# Antibody replacements at a helix-and-loop surface of a putative DNA-binding protein

The surface covered by this antibody Fv consisted of helices and a short connecting loop on a putative DNA-binding protein from Alphaproteobacteria. It offered several arginines and lysines, a few acidic and neutral side chains, and exposed backbone available for hydrogen bonding.

Target sequence: MPRRQPDALDRLIGRNIRQQRLKRGLSQTELADAIGIRFQQLQKYEKAKNRITASRLYLIARRLDVPFEVMFEG

Starting Fv: VH: EVQLVQSGAEVKKPGESLKISCKGSGYTFTSYLMHWVRQAPGQRLEWMGSIETNDGEAAYNQKFKDRFVFSLDTSVSTAYLQISSLKAEDTAVYYCARNRDQSYDYWGQGTTVTVSS VL: DIQMTQSPSSVSASVGDRVTITCSASQGFNNYFNWYQQKPGKAPKLLIYHDDKLQSGVPSRFSGSGSGTDFTLTISSLQPEDFATYYCQYVYQGRYTFGGGTKLEIK

Predicted structure:
Amino acid sequence: MPRRQPDALDRLIGRNIRQQRLKRGLSQTELADAIGIRFQQLQKYEKAKNRITASRLYLIARRLDVPFEVMFEG
Amino acid sequence: EVQLVQSGAEVKKPGESLKISCKGSGYTFTSYLMHWVRQAPGQRLEWMGSIETNDGEAAYNQKFKDRFVFSLDTSVSTAYLQISSLKAEDTAVYYCARNRDQSYDYWGQGTTVTVSS
Amino acid sequence: DIQMTQSPSSVSASVGDRVTITCSASQGFNNYFNWYQQKPGKAPKLLIYHDDKLQSGVPSRFSGSGSGTDFTLTISSLQPEDFATYYCQYVYQGRYTFGGGTKLEIK
């Protein structure tokens, strides 16, 4: 069964995750550890290699102390 | 135990280029951002930018988005700062610093760069 | 751009004195102040991080305090090894801005 592929919105979200993470001065490893995932998974979200679930995106936004809608801006 | 060791002092002429190395040891190199900081003679410390050690993507202070390039070789736990088309105003001490949660807990010893005719 | 005002630019003091150094940022919310000590010819050394937290291995005579955009480094009783230049660092939205420095000299 083929999986749905990342699209333009997934790429936008990935860029926003990376920008907001860097504004908080966190490495991929530091953020990934803080939300209980492997840094390789976070890297895939940032590069839009994998689609991210809404619940995981919420955890990231909360950890970075930004409104959820920030992840869709741009 | 954690150490950042930088390459030695450089004396250059305007128009030349150079590459400073910063080797990390005593910790997992890819766990922390690496930052670069400049200090011109008698001047304050000045943030140049950072690099994500997991993937080599850099973020630059707008002032340093031209002629300054950050890079990595993670196989030897080393970050690099390359400066091209050197100018007299590039004379400074250049530091690498490990960024841990928005503070620099370890610094390299600094690399003195002198650019003169 | 964030403007940082660090004062005083220099201070002469004696061993045993209490010294206070201040930093003000021109703007900012949800930010951190850090403090570094730099001796001649050496790299800076972290003293205080995240406003008021003492870095491991730093003597307890160093303390940080403040709120908003105004922060203070206090050395409660100067020791001979404390004569150095001190820099504040303001961290705001991924930008790292240093103060102009305070040179602490022996009287």

HC and LC mark the binder's heavy and light chains, and residues are numbered sequentially along each chain. All structures, and all verdicts on whether a replacement helped, hurt or made no difference, came from computation rather than measurement. Each round was compared with the working design, the best one up to that point.

## Round 1: HC N99K

HC N99K, in CDR-H3, was predicted to weaken binding greatly. The asparagine had hydrogen-bonded to the backbone of target G25, in the loop. The lysine variant could not be placed reliably, but a long, charged side chain plausibly suited this close approach poorly.

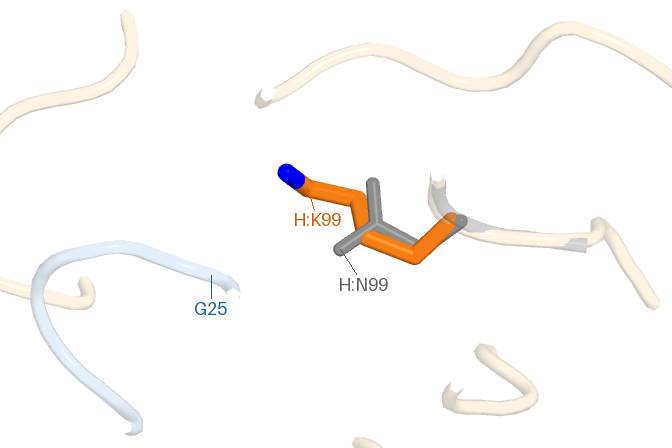
HC N99K is shown with target G25, with the old side chain in gray, the new one in orange and the target in blue. The close-ups each come from a single predicted structure, whose polar contacts are dashed; the text follows the consensus of the predictions, so the two can differ.

## Round 2: HC N54E

For HC N54E, in CDR-H2, the predicted effect was negative. The asparagine had hydrogen-bonded to target T29 and rested against target F39. With glutamate, no trustworthy complex emerged, leaving it unclear whether length or charge was responsible.

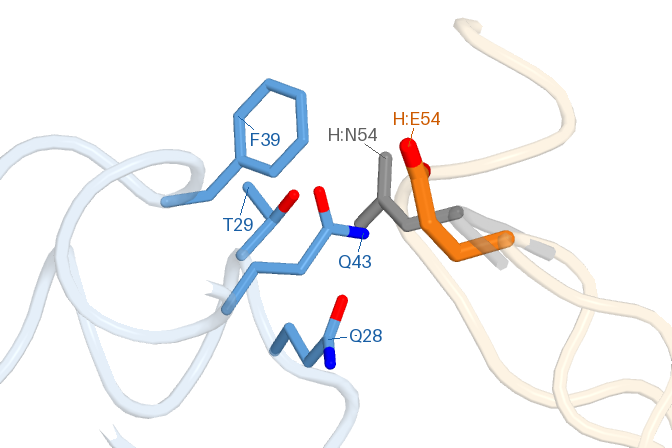
HC N54E is shown with target Q28, T29, F39 and Q43.

## Round 3: HC Q102R

HC Q102R, in CDR-H3, was predicted to strengthen binding and entered the working design. Glutamine had simply lain against target R24. Arginine contacted both R24 and G25 and hydrogen-bonded to the R24 backbone. HC D101 also gained a salt bridge to target R24, while HC L33 lost contact with target G25. The new bonds apparently outweighed the cost of bringing two arginines together.

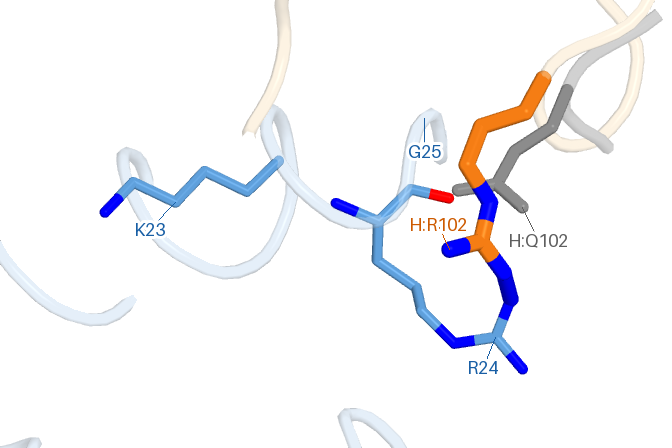
HC Q102R is shown with target K23, R24 and G25.

## Round 4: HC D55E + LC Y96D

Predicted affinity was far lower with HC D55E + LC Y96D. HC D55, in CDR-H2, had formed salt bridges with target R18 and K47 and a hydrogen bond with target Q28, whereas LC Y96, in CDR-L3, had only grazed target G25. The variant had no dependable pose. A longer acid can disturb such a network despite keeping its charge, but either replacement could have been responsible.

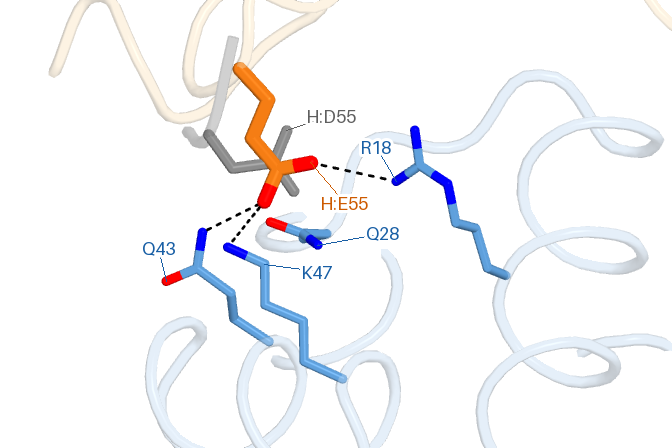
HC D55E is shown with target R18, Q28, Q43 and K47.

## Round 5: HC N54R + HC D101S

HC N54R + HC D101S was expected to hurt binding severely. Arginine retained the contacts with target T29 and F39. In CDR-H3, serine exchanged the aspartate's salt bridge to target R24 and packing against L26 for backbone hydrogen bonds to target G25 and E30. Hydrogen bonds from HC T30 to target T29 and from HC D55 to target Q28 also disappeared. The losses probably exceeded the gains, though neither replacement was tested alone.

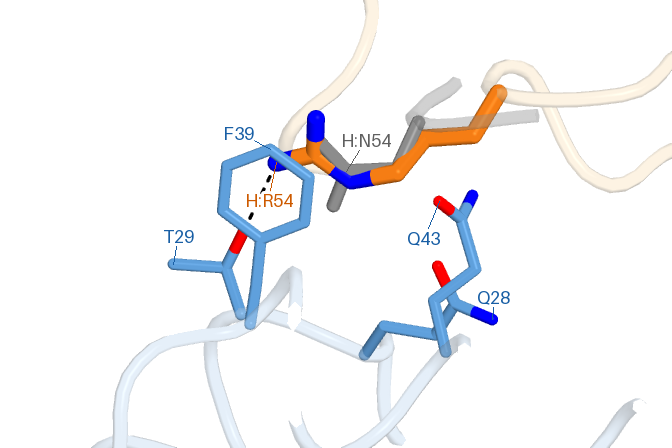
HC N54R is shown with target Q28, T29, F39 and Q43.

## Round 6: HC D55L

HC D55L was predicted to weaken binding. Leucine lay against target Q28 but could neither hydrogen-bond to it nor pair with target R18 and K47. HC E52 picked up target R18 and L22 while losing Q28, and HC T30 lost its bond to target T29. This single replacement suggested that hydrophobic contact was a poor substitute for the aspartate's polar network.

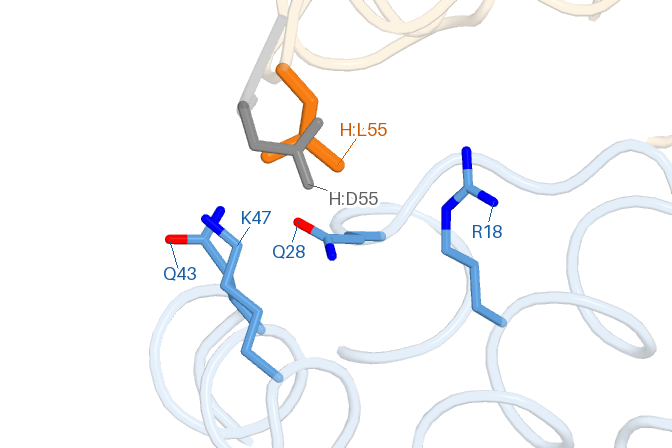
HC D55L is shown with target R18, Q28, Q43 and K47.

## Round 7: HC N54T + HC D55R

The predicted effect of HC N54T + HC D55R was strongly negative. No reliable structure was obtained. Placing arginine where an acid had joined target R18 and K47 would be expected to cause repulsion, although the neighbouring threonine may also have contributed.

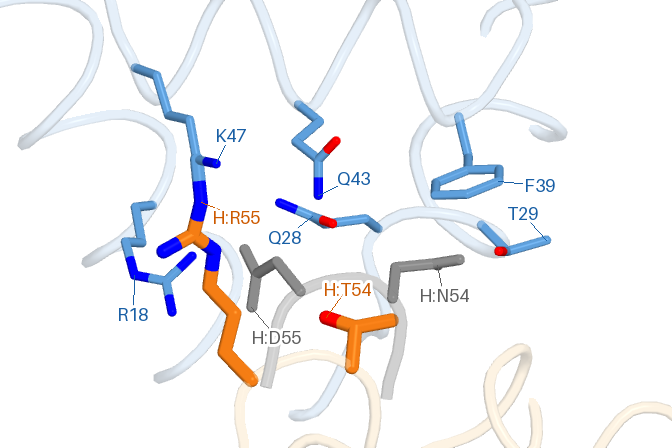
HC N54T + HC D55R is shown with target R18, Q28, T29, F39, Q43 and K47.

## Round 8: HC D101M

With HC D101M, predicted affinity was lower. Methionine gave up the salt bridge to target R24 and only brushed target G25, L26 and E30. LC G94 regained a backbone hydrogen bond to target K23, and HC R102 no longer had its charge near target R24, but these changes seemingly did not make up for the missing acid.

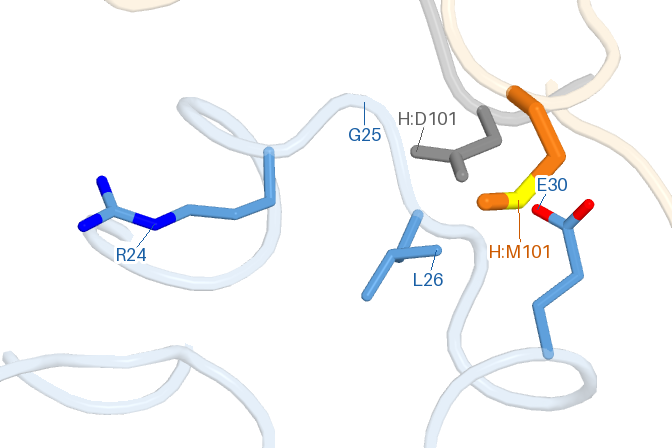
HC D101M is shown with target R24, G25, L26 and E30.

## Round 9: HC Y32H + HC N99E

HC Y32H + HC N99E was predicted to weaken binding sharply. In the working design, HC Y32 of CDR-H1 leaned on target E30, and HC N99 lightly touched target G25 and E30. The new glutamate may have repelled E30, but the variant's pose was uncertain and the histidine's share unknown.

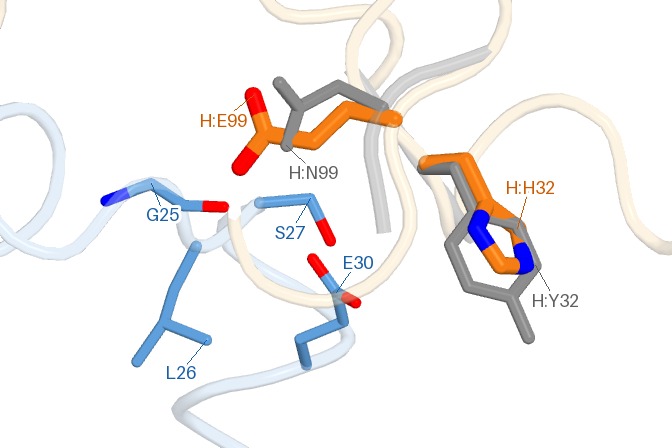
HC Y32H + HC N99E, overlaid on the earlier design's pose, is shown with target G25, L26, S27 and E30.

## Round 10: HC L33V + LC G94D

HC L33V + LC G94D was expected to hurt binding greatly. HC L33, in CDR-H1, had nestled against target L22, L26 and S27, while LC G94, in CDR-L3, had skimmed target L22 and K23. Valine may have been too short, or aspartate hard to accommodate; no credible pose was available to distinguish these ideas.

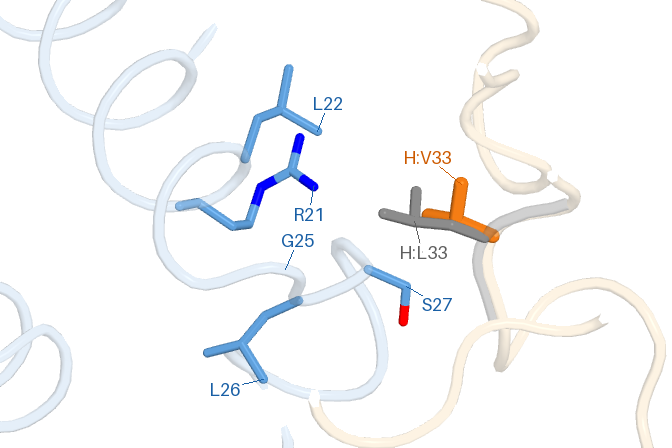
HC L33V, overlaid on the earlier design's pose, is shown with target R21, L22, G25, L26 and S27.

## Round 11: HC N54G + LC R95I

Predicted affinity was higher with HC N54G + LC R95I, and both were carried forward. Glycine traded the asparagine's contacts with target T29 and F39 for a backbone hydrogen bond to target Q43. HC L33 recovered its contact with target G25, while HC D101 lost its salt bridge to target R24. Glycine's small size and flexibility may have let CDR-H2 settle more comfortably. LC position 95, in CDR-L3, made no consistent contact before or after, but an indirect contribution remained possible.

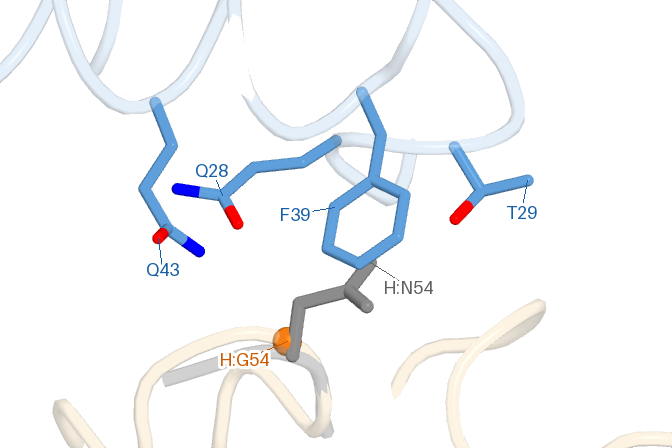
HC N54G is shown with target Q28, T29, F39 and Q43.

## Round 12: HC S31N + HC G54V

HC S31N + HC G54V had a negative predicted effect. In CDR-H1, asparagine preserved the serine's backbone hydrogen bond to target S27 and contact with T29. Valine packed against target Q28 and F39 but lacked the bond to Q43, and HC D55 lost its bond to target Q28. Crowding by valine was therefore the likelier cause, though an unproven one.

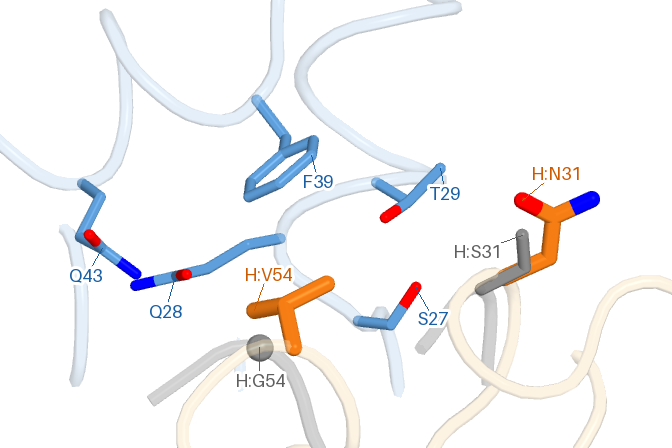
HC S31N + HC G54V is shown with target S27, Q28, T29, F39 and Q43.

## Round 13: HC G54L + LC G94V

HC G54L + LC G94V gave much lower predicted affinity. Both added packing, leucine against target Q28 and F39, and valine against target L22 and K23. However, the bond to target Q43 vanished, as did the packing of HC L33 against target G25 and HC D55 against target K47. Bulk at one or both glycine sites may have displaced more useful contacts.

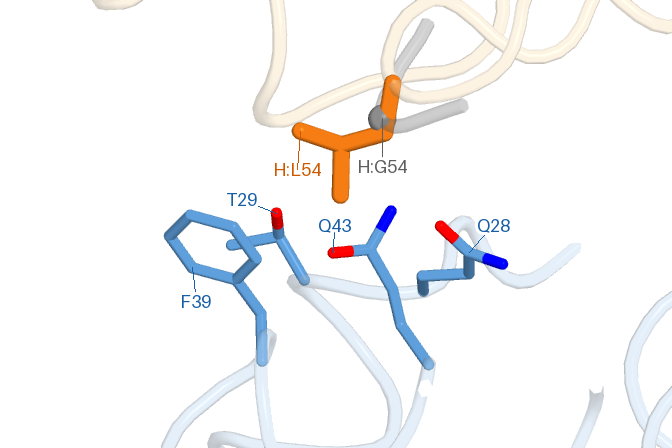
HC G54L is shown with target Q28, T29, F39 and Q43.

## Round 14: LC Q93E

LC Q93E, in CDR-L3, left predicted affinity essentially unchanged and was not retained. A glancing contact with target K23 became a salt bridge. Its attraction may have been offset by the cost of stripping water from the two charges.

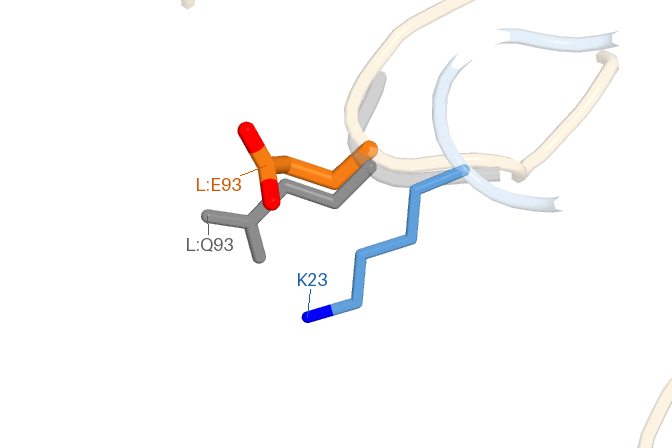
LC Q93E is shown with target K23.

## Round 15: HC S103N + LC Y32R

HC S103N + LC Y32R was expected to help binding, and both joined the working design. Neither position, in CDR-H3 and CDR-L1 respectively, touched the target consistently before or after, and HC L33 lost its contact with target G25. The contacts did not explain the gain.

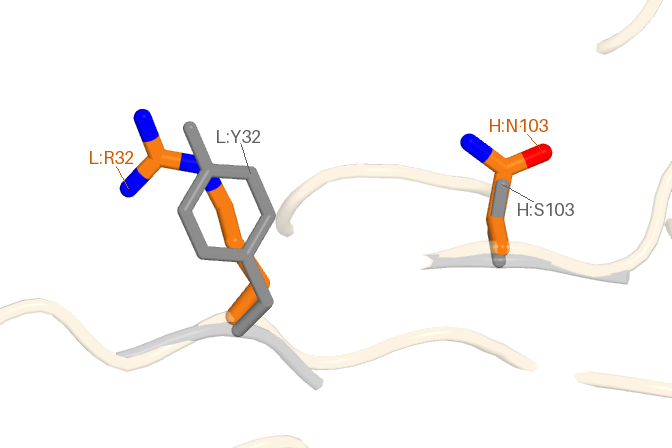
HC S103N + LC Y32R is shown, with no target residue near enough to draw.

## The resulting design

The best design combined HC N54G + HC Q102R + HC S103N + LC Y32R + LC R95I, and its predicted affinity was far higher than that of the starting Fv. Its interface was modelled with confidence and again included the salt bridge between HC D101 and target R24.

Final Fv: VH: EVQLVQSGAEVKKPGESLKISCKGSGYTFTSYLMHWVRQAPGQRLEWMGSIETGDGEAAYNQKFKDRFVFSLDTSVSTAYLQISSLKAEDTAVYYCARNRDRNYDYWGQGTTVTVSS VL: DIQMTQSPSSVSASVGDRVTITCSASQGFNNRFNWYQQKPGKAPKLLIYHDDKLQSGVPSRFSGSGSGTDFTLTISSLQPEDFATYYCQYVYQGIYTFGGGTKLEIK

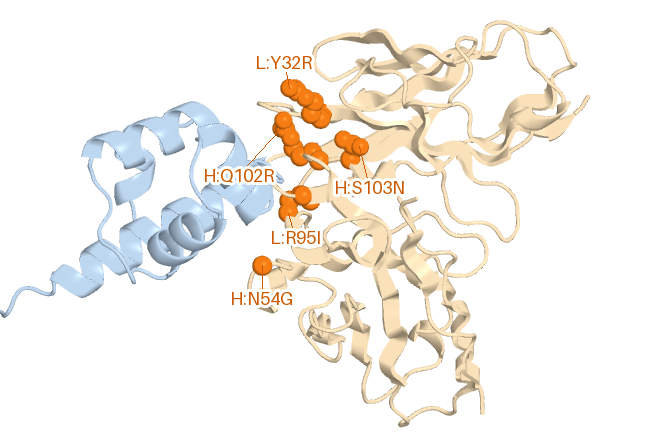
The whole final complex is shown with the target in pale blue, the binder in pale orange and the side chains that differ from the start as orange spheres.

## What this target wants from a binder

The predictions favored an interface carried by the heavy chain, with acids facing the target's basic residues. HC D55 and HC E57 paired with target R18 and K47, HC E52 with target R21, and HC D101 with target R24. Single replacements supported keeping both aspartates; the glutamates were never varied.

Along the target's loop, the predictions favored side chains able to hydrogen-bond to backbone, namely asparagine at HC 99 and arginine at HC 102. HC Y32 and HC L33 supplied packing, and glycine was preferred at HC 54 and LC 94, although the support for these four came from paired replacements. HC N103, LC R32 and LC I95 arrived in favorable pairs without a clear role.

The changes to avoid, by prediction, were removing the acid at HC 55 or HC 101, introducing charge at HC 99, and adding bulk at the two glycines. Extra packing or another salt bridge did not guarantee higher predicted affinity.